# Fitting a nanobody to a Megasphaera protein

How does a binder grip a helical surface where greasy leucine, valine and phenylalanine sit among charged glutamates? It must cover the hydrocarbon while leaving nearby polar groups with partners. Our target is a nucleotidyltransferase substrate binding protein from Megasphaera, and our binder is a nanobody.

Target sequence: MKTIDLFSQGLNDFSSLQKEDLSNVFILHGIVHWFMDEFDLGQQVFRDYLSESNPSLAISLTPKELILDAYERHLFVDESVWLSMLKDRYRPDCTEPVEEKVQRITRYYVPAFESMIEALEN

Starting nanobody: QVQLVESGGGLVQAGGSLRLSCAASGITVSSYIMAWYRQDPGKQRALVARITPFGIITYDDSVKGRFTISRDNAKNTVHLQMNSLKPEDTAVYYCNARRYGSRRDYWGQGTQVTVSS

A model of the two together, with the target as the first chain:
């Protein structure tokens, strides 16, 4: 199964998850875990796309460099939002309430994932 | 079986309003990308408005500020409120449903909107 298919399925799965009781702390941590997995899939989608034209570059780029490359290729990547995701993925603030992180995921990160899929389907 | 049934079309004078409804069965509208398309004779269907499972809404520039897409999850229905109608809005309007990454769309039968001057 292609990485883009897994990424799309992740958004479909999340549409069902967000209907759950968001006062339940286990659901909130499930959303954060989903975000980390979906972000990693998104990074791999960028890497797969680059690999079609430049396989050695695709292997060598760091996650930050992949985001910058995707922005330059007009994959409809909001650079600032994706860099914010990168920070949340690799340098999370352990003191932040999980509710605030989930709000940021649903309000800012999910729309950025949707924009990437729309760009790649066109 | 998935079924989308449009209603609410008809004849209206310019400046008037219509409310289109799309009743869905076999899918849950809150989990699908729901959209309204229009079709002019001899042309491909064109997006008018779209609402995603996460509430992100997109409008064609020609209808911004006049049309409003909304979702009623309890009735499993999507609406298009069409205000300040113009003769140029005359078309067949179709309800559409799809999942992320799917090539399979579901379509309704269409409902005619006619705006007289």
């Amino acid at each position: 199964m292609k990485t883009i298919d897994l990424f799309s399925q992740g958004l479909n799965d999340f549409s069902s998850l967000q209907k759950e009781d968001l006062s339940n702390v286990f659901i909130l941590h499930g959303i954060v875990h989903w975000f980390m997995d979906e972000f990693d899939l998104g990074q791999q989608v960028f890497r797969d796309y680059l690999s079609e034209s430049n396989p050695s570059l695709a292997i060598s780029l760091t996650p930050k460099e992949l985001i910058l490359d995707a922005y330059e290729r007009h994959l409809f990547v909001d650079e600032s939002v994706w860099l914010s995701m990168l920070k949340d993925r690799y340098r999370p603030d352990c003191t932040e309430p999980v509710e605030e992180k989930v709000q940021r995921i649903t309000r800012y990160y999910v729309p950025a994932f949707e924009s990437m899929i729309e760009a790649l389907e066109n | 079986q998935v079924q989308l049934v449009e209603s609410g079309g008809g004849l209206v004078q310019a400046g008037g309003s219509l409310r289109l409804s799309c009743a869905a069965s076999g899918i849950t509208v809150s989990s699908y990308i729901m959209a309204w398309y229009r079709q002019d004779p001899g042309k491909q269907r064109a997006l008018v408005a779209r609402i995603t499972p996460f509430g992100i809404i997109t409008y064609d520039d020609s209808v911004k500020g006049r049309f409003t897409i909304s979702r009623d999850n309890a009735k499993n229905t999507v609406h298009l409120q069409m205000n300040s109608l113009k003769p140029e809005d005359t078309a067949v309007y179709y309800c559409n449903a799809r999942r992320y990454g799917s090539r399979r769309d579901y379509w309704g039968q269409g409902t005619q909107v006619t705006v007289s001057s």

Every structure and outcome here is computed, plausible but untested by experiment. Numbering runs sequentially along each chain, without an antibody scheme. All swaps are in the binder, and each mutant is built on and compared with the incumbent, the best design so far.

## R to K at position 98, R to M at position 99

Problem: Do these swaps make the binder less sticky toward the target?

Solution: Yes, it is predicted to be less sticky. In the binder's CDR3 loop, R98 forms a salt bridge with target E121, and R99 rests against target N12. The mutant cannot be placed reliably. Lysine keeps the charge while methionine removes one, but their effects are inseparable here.

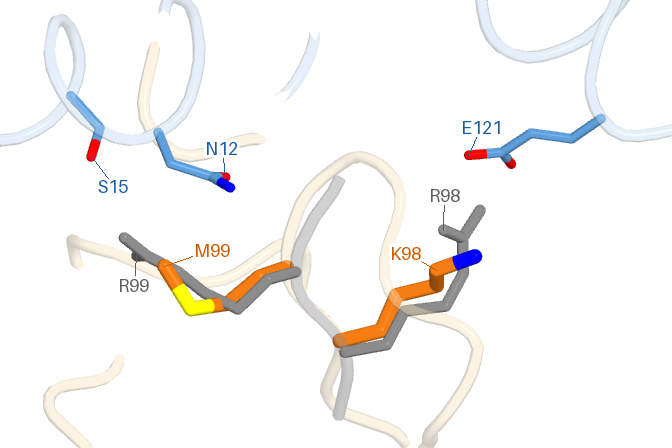
Swaps to K98 and M99 near target N12 and E121, with old side chains gray, new ones orange and target residues blue. Dashes in these pictures mark polar contacts in a single prediction; the text goes by what most predictions agree on, which may be fewer bonds.

## I to H at position 56, R to W at position 99

Problem: Should this pair enter affinity maturation?

Solution: No, it seems to undermine predicted binding severely. Binder I56, in CDR2, lies against target P111. Histidine makes that contact more polar, and tryptophan's rigid rings may fit poorly beside target N12. No dependable pose emerges.

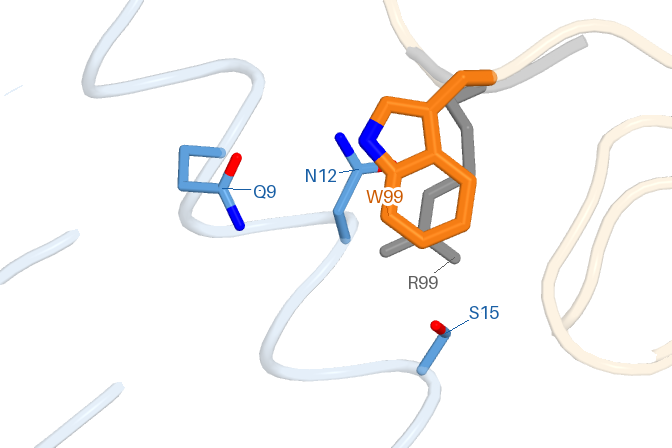
The swap to W99, overlaid on the incumbent's pose near target N12 and S15.

## I to P at position 56, G to Q at position 101

Problem: Is binding preserved, improved or reduced?

Solution: Reduced, in the prediction, with the pose unresolved. Proline may distort the strand facing target P111. Binder G101 hydrogen-bonds to target E121 through its backbone, perhaps using a shape that glycine adopts most easily.

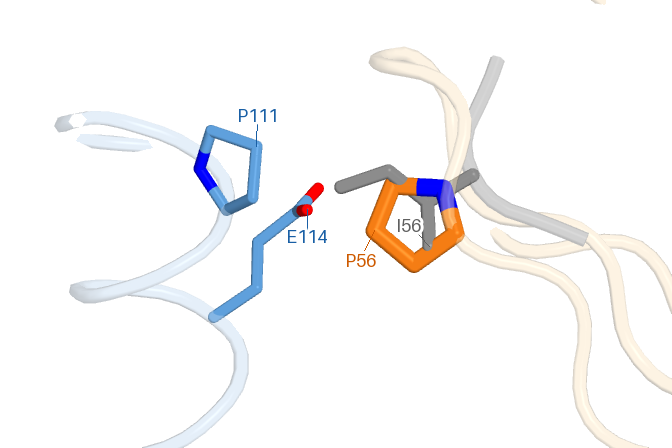
The swap to P56 near target P111 and E114.

## F to V at position 54, I to F at position 56, R to K at position 99

Problem: Do these swaps strengthen or weaken the complex?

Solution: They are predicted to weaken it greatly, leaving its arrangement uncertain. Binder F54, in CDR2, spreads over target L11, F14, S15, Q18 and V110. Valine probably covers too little of this partly greasy patch, although the bulkier F56 and shorter K99 may contribute.

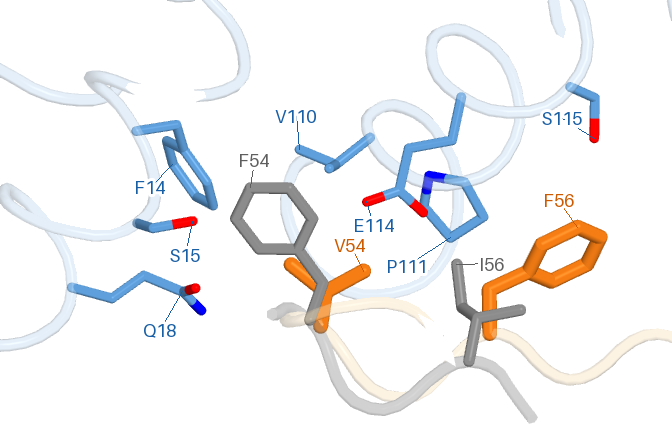
Swaps to V54 and F56 near target F14, V110 and P111.

## R to K at position 50, T to Y at position 52, Y to F at position 100

Problem: Would the binder bind better or worse?

Solution: Much worse, the model suggests, and it finds no clear pose. Binder T52 and Y100 both hydrogen-bond to target E114. Phenylalanine lacks a hydroxyl, while tyrosine at 52 moves one much farther out, possibly stranding that glutamate. K50 retains the charge that R50 pairs with target E118.

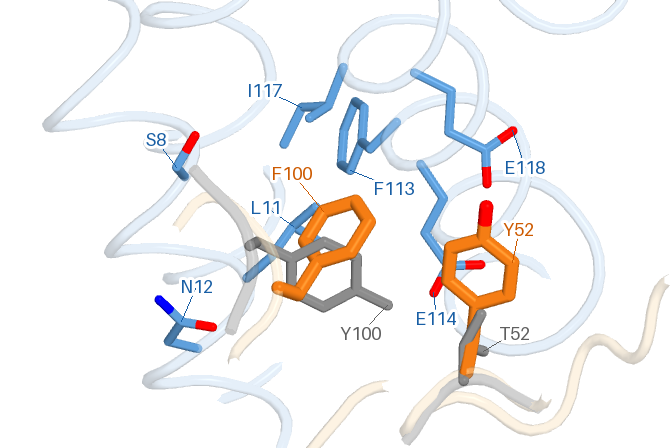
Swaps to Y52 and F100, overlaid on the incumbent's pose near target E114 and E118.

## T to G at position 28, S to D at position 30, Y to W at position 100

Problem: Does this mutant become less sticky?

Solution: Yes, far less by prediction, with no settled placement. In CDR1, binder T28 grazes target K19 and S30 hydrogen-bonds to it. Binder Y100 nestles among target S8, L11, N12, E114 and I117, where tryptophan may be too broad.

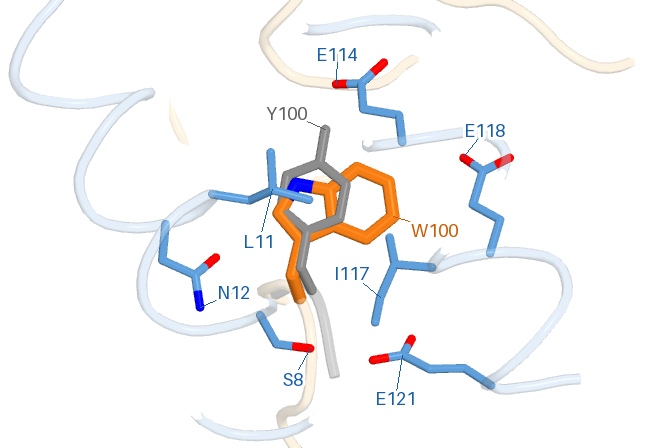
The swap to W100 near target L11, E114 and I117.

## T to D at position 28, S to D at position 31, G to V at position 101

Problem: Do these swaps belong in affinity maturation?

Solution: No, they are expected to hurt binding. Binder S31 hydrogen-bonds to target K19, so aspartates nearby look reasonable, yet the pose becomes uncertain. Branched V101 may strain the backbone that reaches target E121.

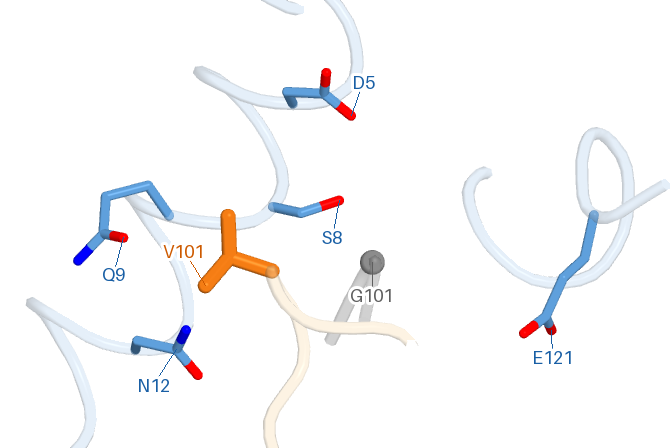
The swap to V101 near target S8 and E121.

## S to Y at position 31, R to Y at position 98, Y to E at position 100

Problem: Is binding maintained, improved or reduced here?

Solution: Predicted binding is sharply reduced, with no trustworthy pose. E100 trades a ring for a negative charge where target E114 could repel it. Y98 cannot form the salt bridge to target E121, and Y31 adds bulk near target K19.

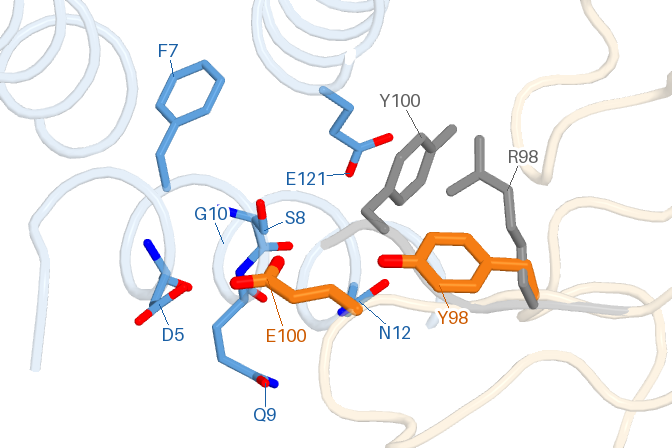
Swaps to Y98 and E100, overlaid on the incumbent's pose near target S8, N12 and E121.

## F to L at position 54, R to I at position 99, G to R at position 101

Problem: Does this trio strengthen or weaken the complex?

Solution: It weakens the modelled complex greatly, and the new contacts are unknown. Leucine stays greasy but lacks a flat face for target L11 and F14. I99 removes polar groups beside target N12, and R101 may restrict the loop.

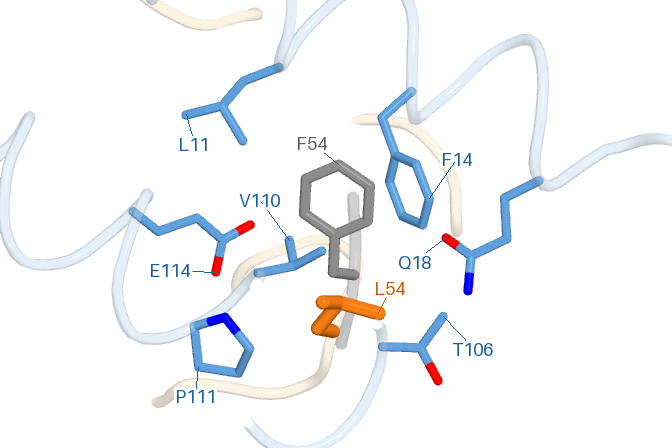
The swap to L54 near target L11, F14 and V110.

## R to N at position 50, F to L at position 54, Y to R at position 100

Problem: Better binding, or worse?

Solution: Far worse, apparently, in a model that cannot settle the binder. Neutral N50 forfeits the salt bridge to target E118. R100 could attract the glutamates, but losing both rings probably leaves target L11 poorly covered.

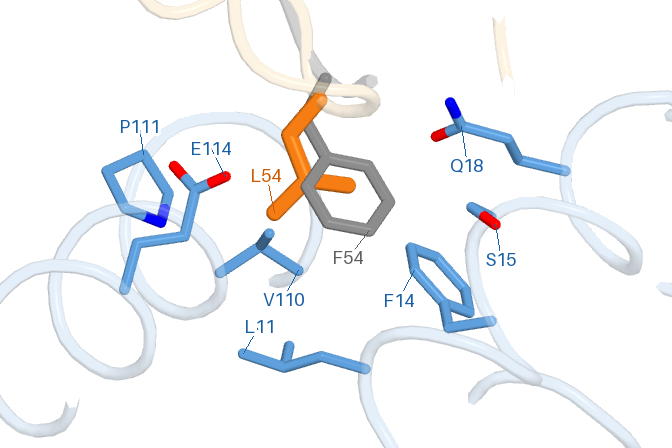
The swap to L54, overlaid on the incumbent's pose near target L11 and F14.

## T to I at position 52, F to L at position 54, R to T at position 99

Problem: Does the binder lose stickiness?

Solution: Yes, predicted stickiness falls steeply, and the pose is doubtful. I52 has no hydroxyl for target E114, and T99 may fall short of target N12. Leucine at 54 recurs among heavy losses, though never alone.

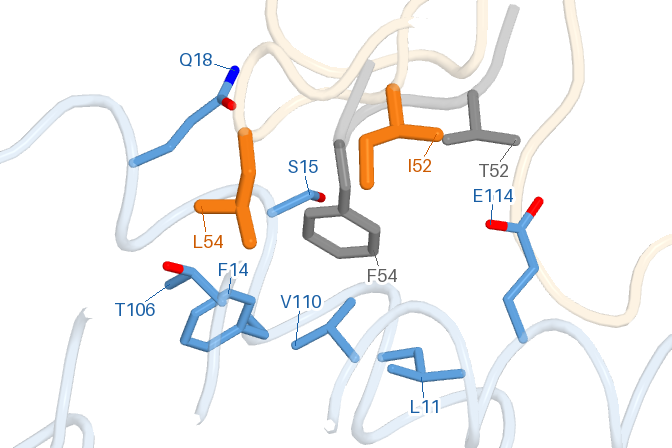
Swaps to I52 and L54 near target L11, F14 and E114.

## F to N at position 54, Y to A at position 100

Problem: Should affinity maturation take up these swaps?

Solution: No, computed binding suffers badly. Both rings flanking target L11 give way to small side chains, and no convincing pose remains. Presumably too little hydrophobic surface is buried.

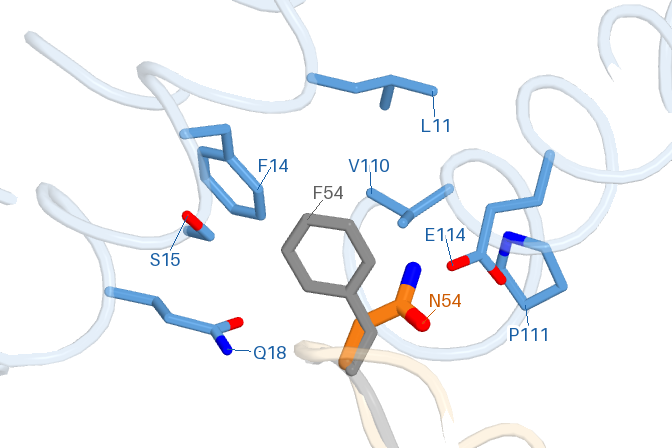
The swap to N54, overlaid on the incumbent's pose near target L11 and V110.

## F to N at position 54, R to Q at position 99

Problem: Is binding preserved, improved or reduced this time?

Solution: Heavily reduced, by prediction, with no firm placement even though binder Y100 stays. A polar amide seems ill-suited to target L11, F14 and V110, but Q99's lost charge may also matter.

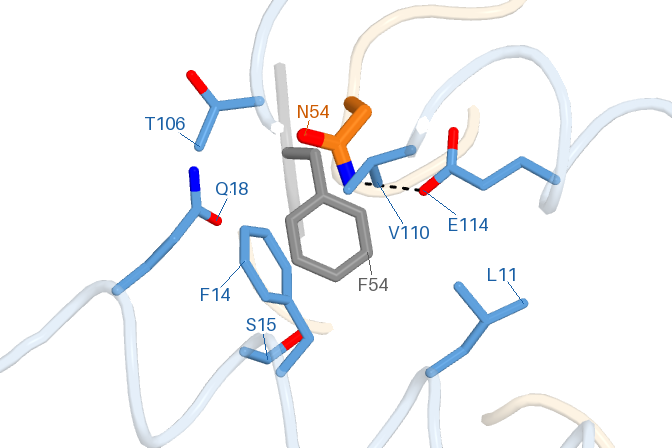
The swap to N54 near target L11, F14 and V110.

## S to E at position 30, G to Q at position 101

Problem: Does this pair strengthen or weaken the complex?

Solution: It is expected to weaken it. E30 could in principle pair with target K19, but no reliable pose shows this. Every replacement of binder G101 accompanies a loss, hinting that the loop needs its flexibility.

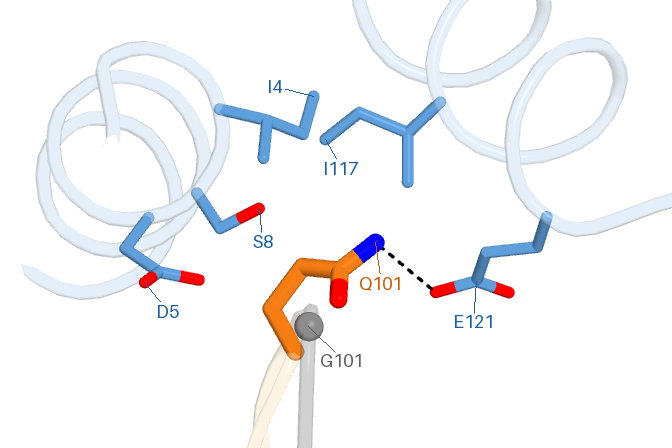
The swap to Q101 near target S8, I117 and E121.

## S to Q at position 31, R to K at position 50, R to Q at position 104

Problem: Would this mutant bind better or worse?

Solution: Better, the model predicts, and it becomes the incumbent with all three swaps. Longer Q31 exchanges the hydrogen bond to target K19 for packing against target S15 and S16. K50 keeps the salt bridge to target E118, and CDR3 position 104 has no steady contact before or after. Binder I56 gains contact with target E114, while binder P53 loses its backbone hydrogen bond to target Q18. No single swap can claim the gain.

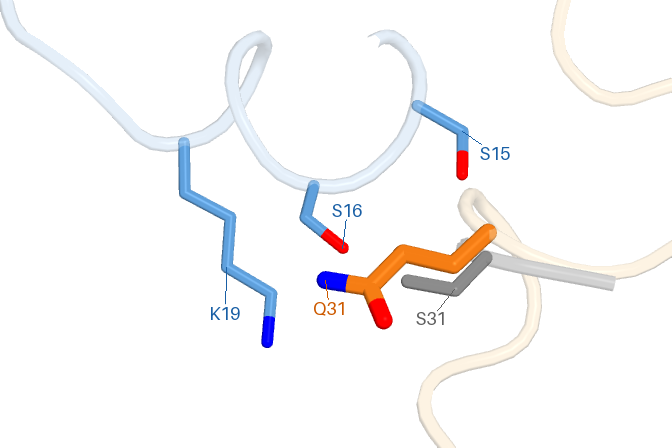
The swap to Q31 near target S15, S16 and K19.

## P to F at position 53, F to Y at position 54, R to K at position 98

Problem: Do these swaps make the binder less sticky?

Solution: No, it is predicted to be stickier, and all three carry forward. In CDR2, P53 packs only against target S15, whereas F53 also reaches target L11 and N12. Y54 leaves target L11, F14 and S15, lying against target V110, P111 and E114. Both new residues hydrogen-bond to target E114 through their backbones, plausibly because removing proline frees an amide NH and reshapes the loop.

K98 gives up the salt bridge to target E121, which therefore looks dispensable. Binder T52, I56 and Y100 gain contacts with target E118, though Y100 stops packing against target N12.

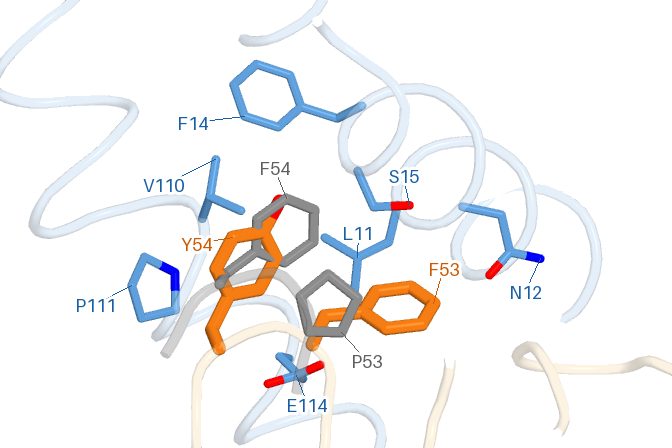
Swaps to F53 and Y54 near target L11, V110 and E114.

## F to W at position 53, Y to R at position 54

Problem: Should these swaps go into affinity maturation?

Solution: No, predicted binding drops drastically, and the pose is lost. Tryptophan may crowd target L11 and S15. Arginine could attract target E114, but probably replaces the ring poorly against target V110 and P111.

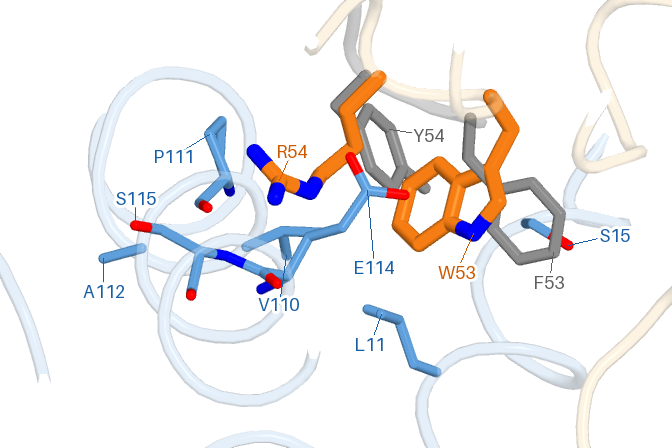
Swaps to W53 and R54, overlaid on the incumbent's pose near target L11, V110 and E114.

## F to L at position 53, Y to F at position 54

Problem: Is binding preserved, improved or reduced by this pair?

Solution: Improved, according to the prediction, so both swaps are kept. Smaller L53 withdraws from target L11 and N12 but still meets target S15. F54 leaves target P111 and returns to target L11, F14 and S15, retaining V110 and E114. Both backbone hydrogen bonds to target E114 survive, while binder I56 loses contact with target E118. Leucine probably makes room for a ring that, lacking a hydroxyl, suits the greasy patch.

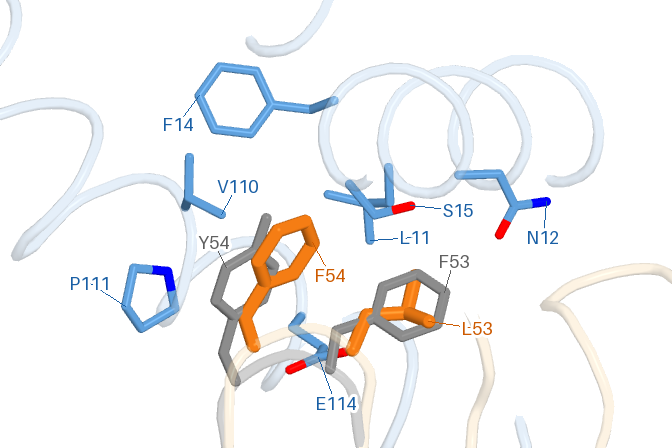
Swaps to L53 and F54 near target L11, F14 and E114.

## What this target wants

That last mutant is the best overall, predicted to bind far better than the start, with moderate confidence in its interface. It carries Q31, K50, L53, K98 and Q104.

Final nanobody: QVQLVESGGGLVQAGGSLRLSCAASGITVSQYIMAWYRQDPGKQRALVAKITLFGIITYDDSVKGRFTISRDNAKNTVHLQMNSLKPEDTAVYYCNAKRYGSRQDYWGQGTQVTVSS

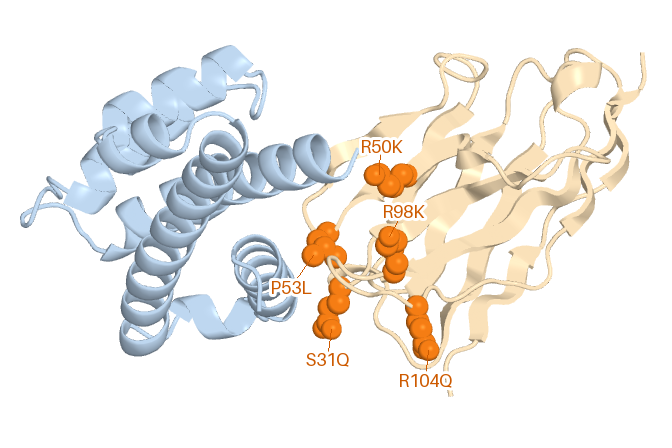
The final complex, with the target pale blue, the binder pale orange and side chains differing from the start as orange spheres.

The predictions favor aromatic rings at binder positions 54 and 100: phenylalanine over target L11, F14 and V110, and tyrosine against target L11 and I117, hydrogen-bonding to target E114 and E118. They also favor surrounding target E114 with donors, from binder T52's hydroxyl and the backbones at 53 and 54, with a moderately sized hydrophobic residue at 53. Supporting binder roles go to a positive charge at 50 for target E118, I56 against target E114 and S115, R99 bonding to the backbone of target N12, and Q31 against target S16.

The predictions discourage nonaromatic residues at 54, tryptophan at 53, acids at 30 and 31, and replacing T52, I56, R99, Y100 or G101. Because swaps always come in groups, each warning remains an inference.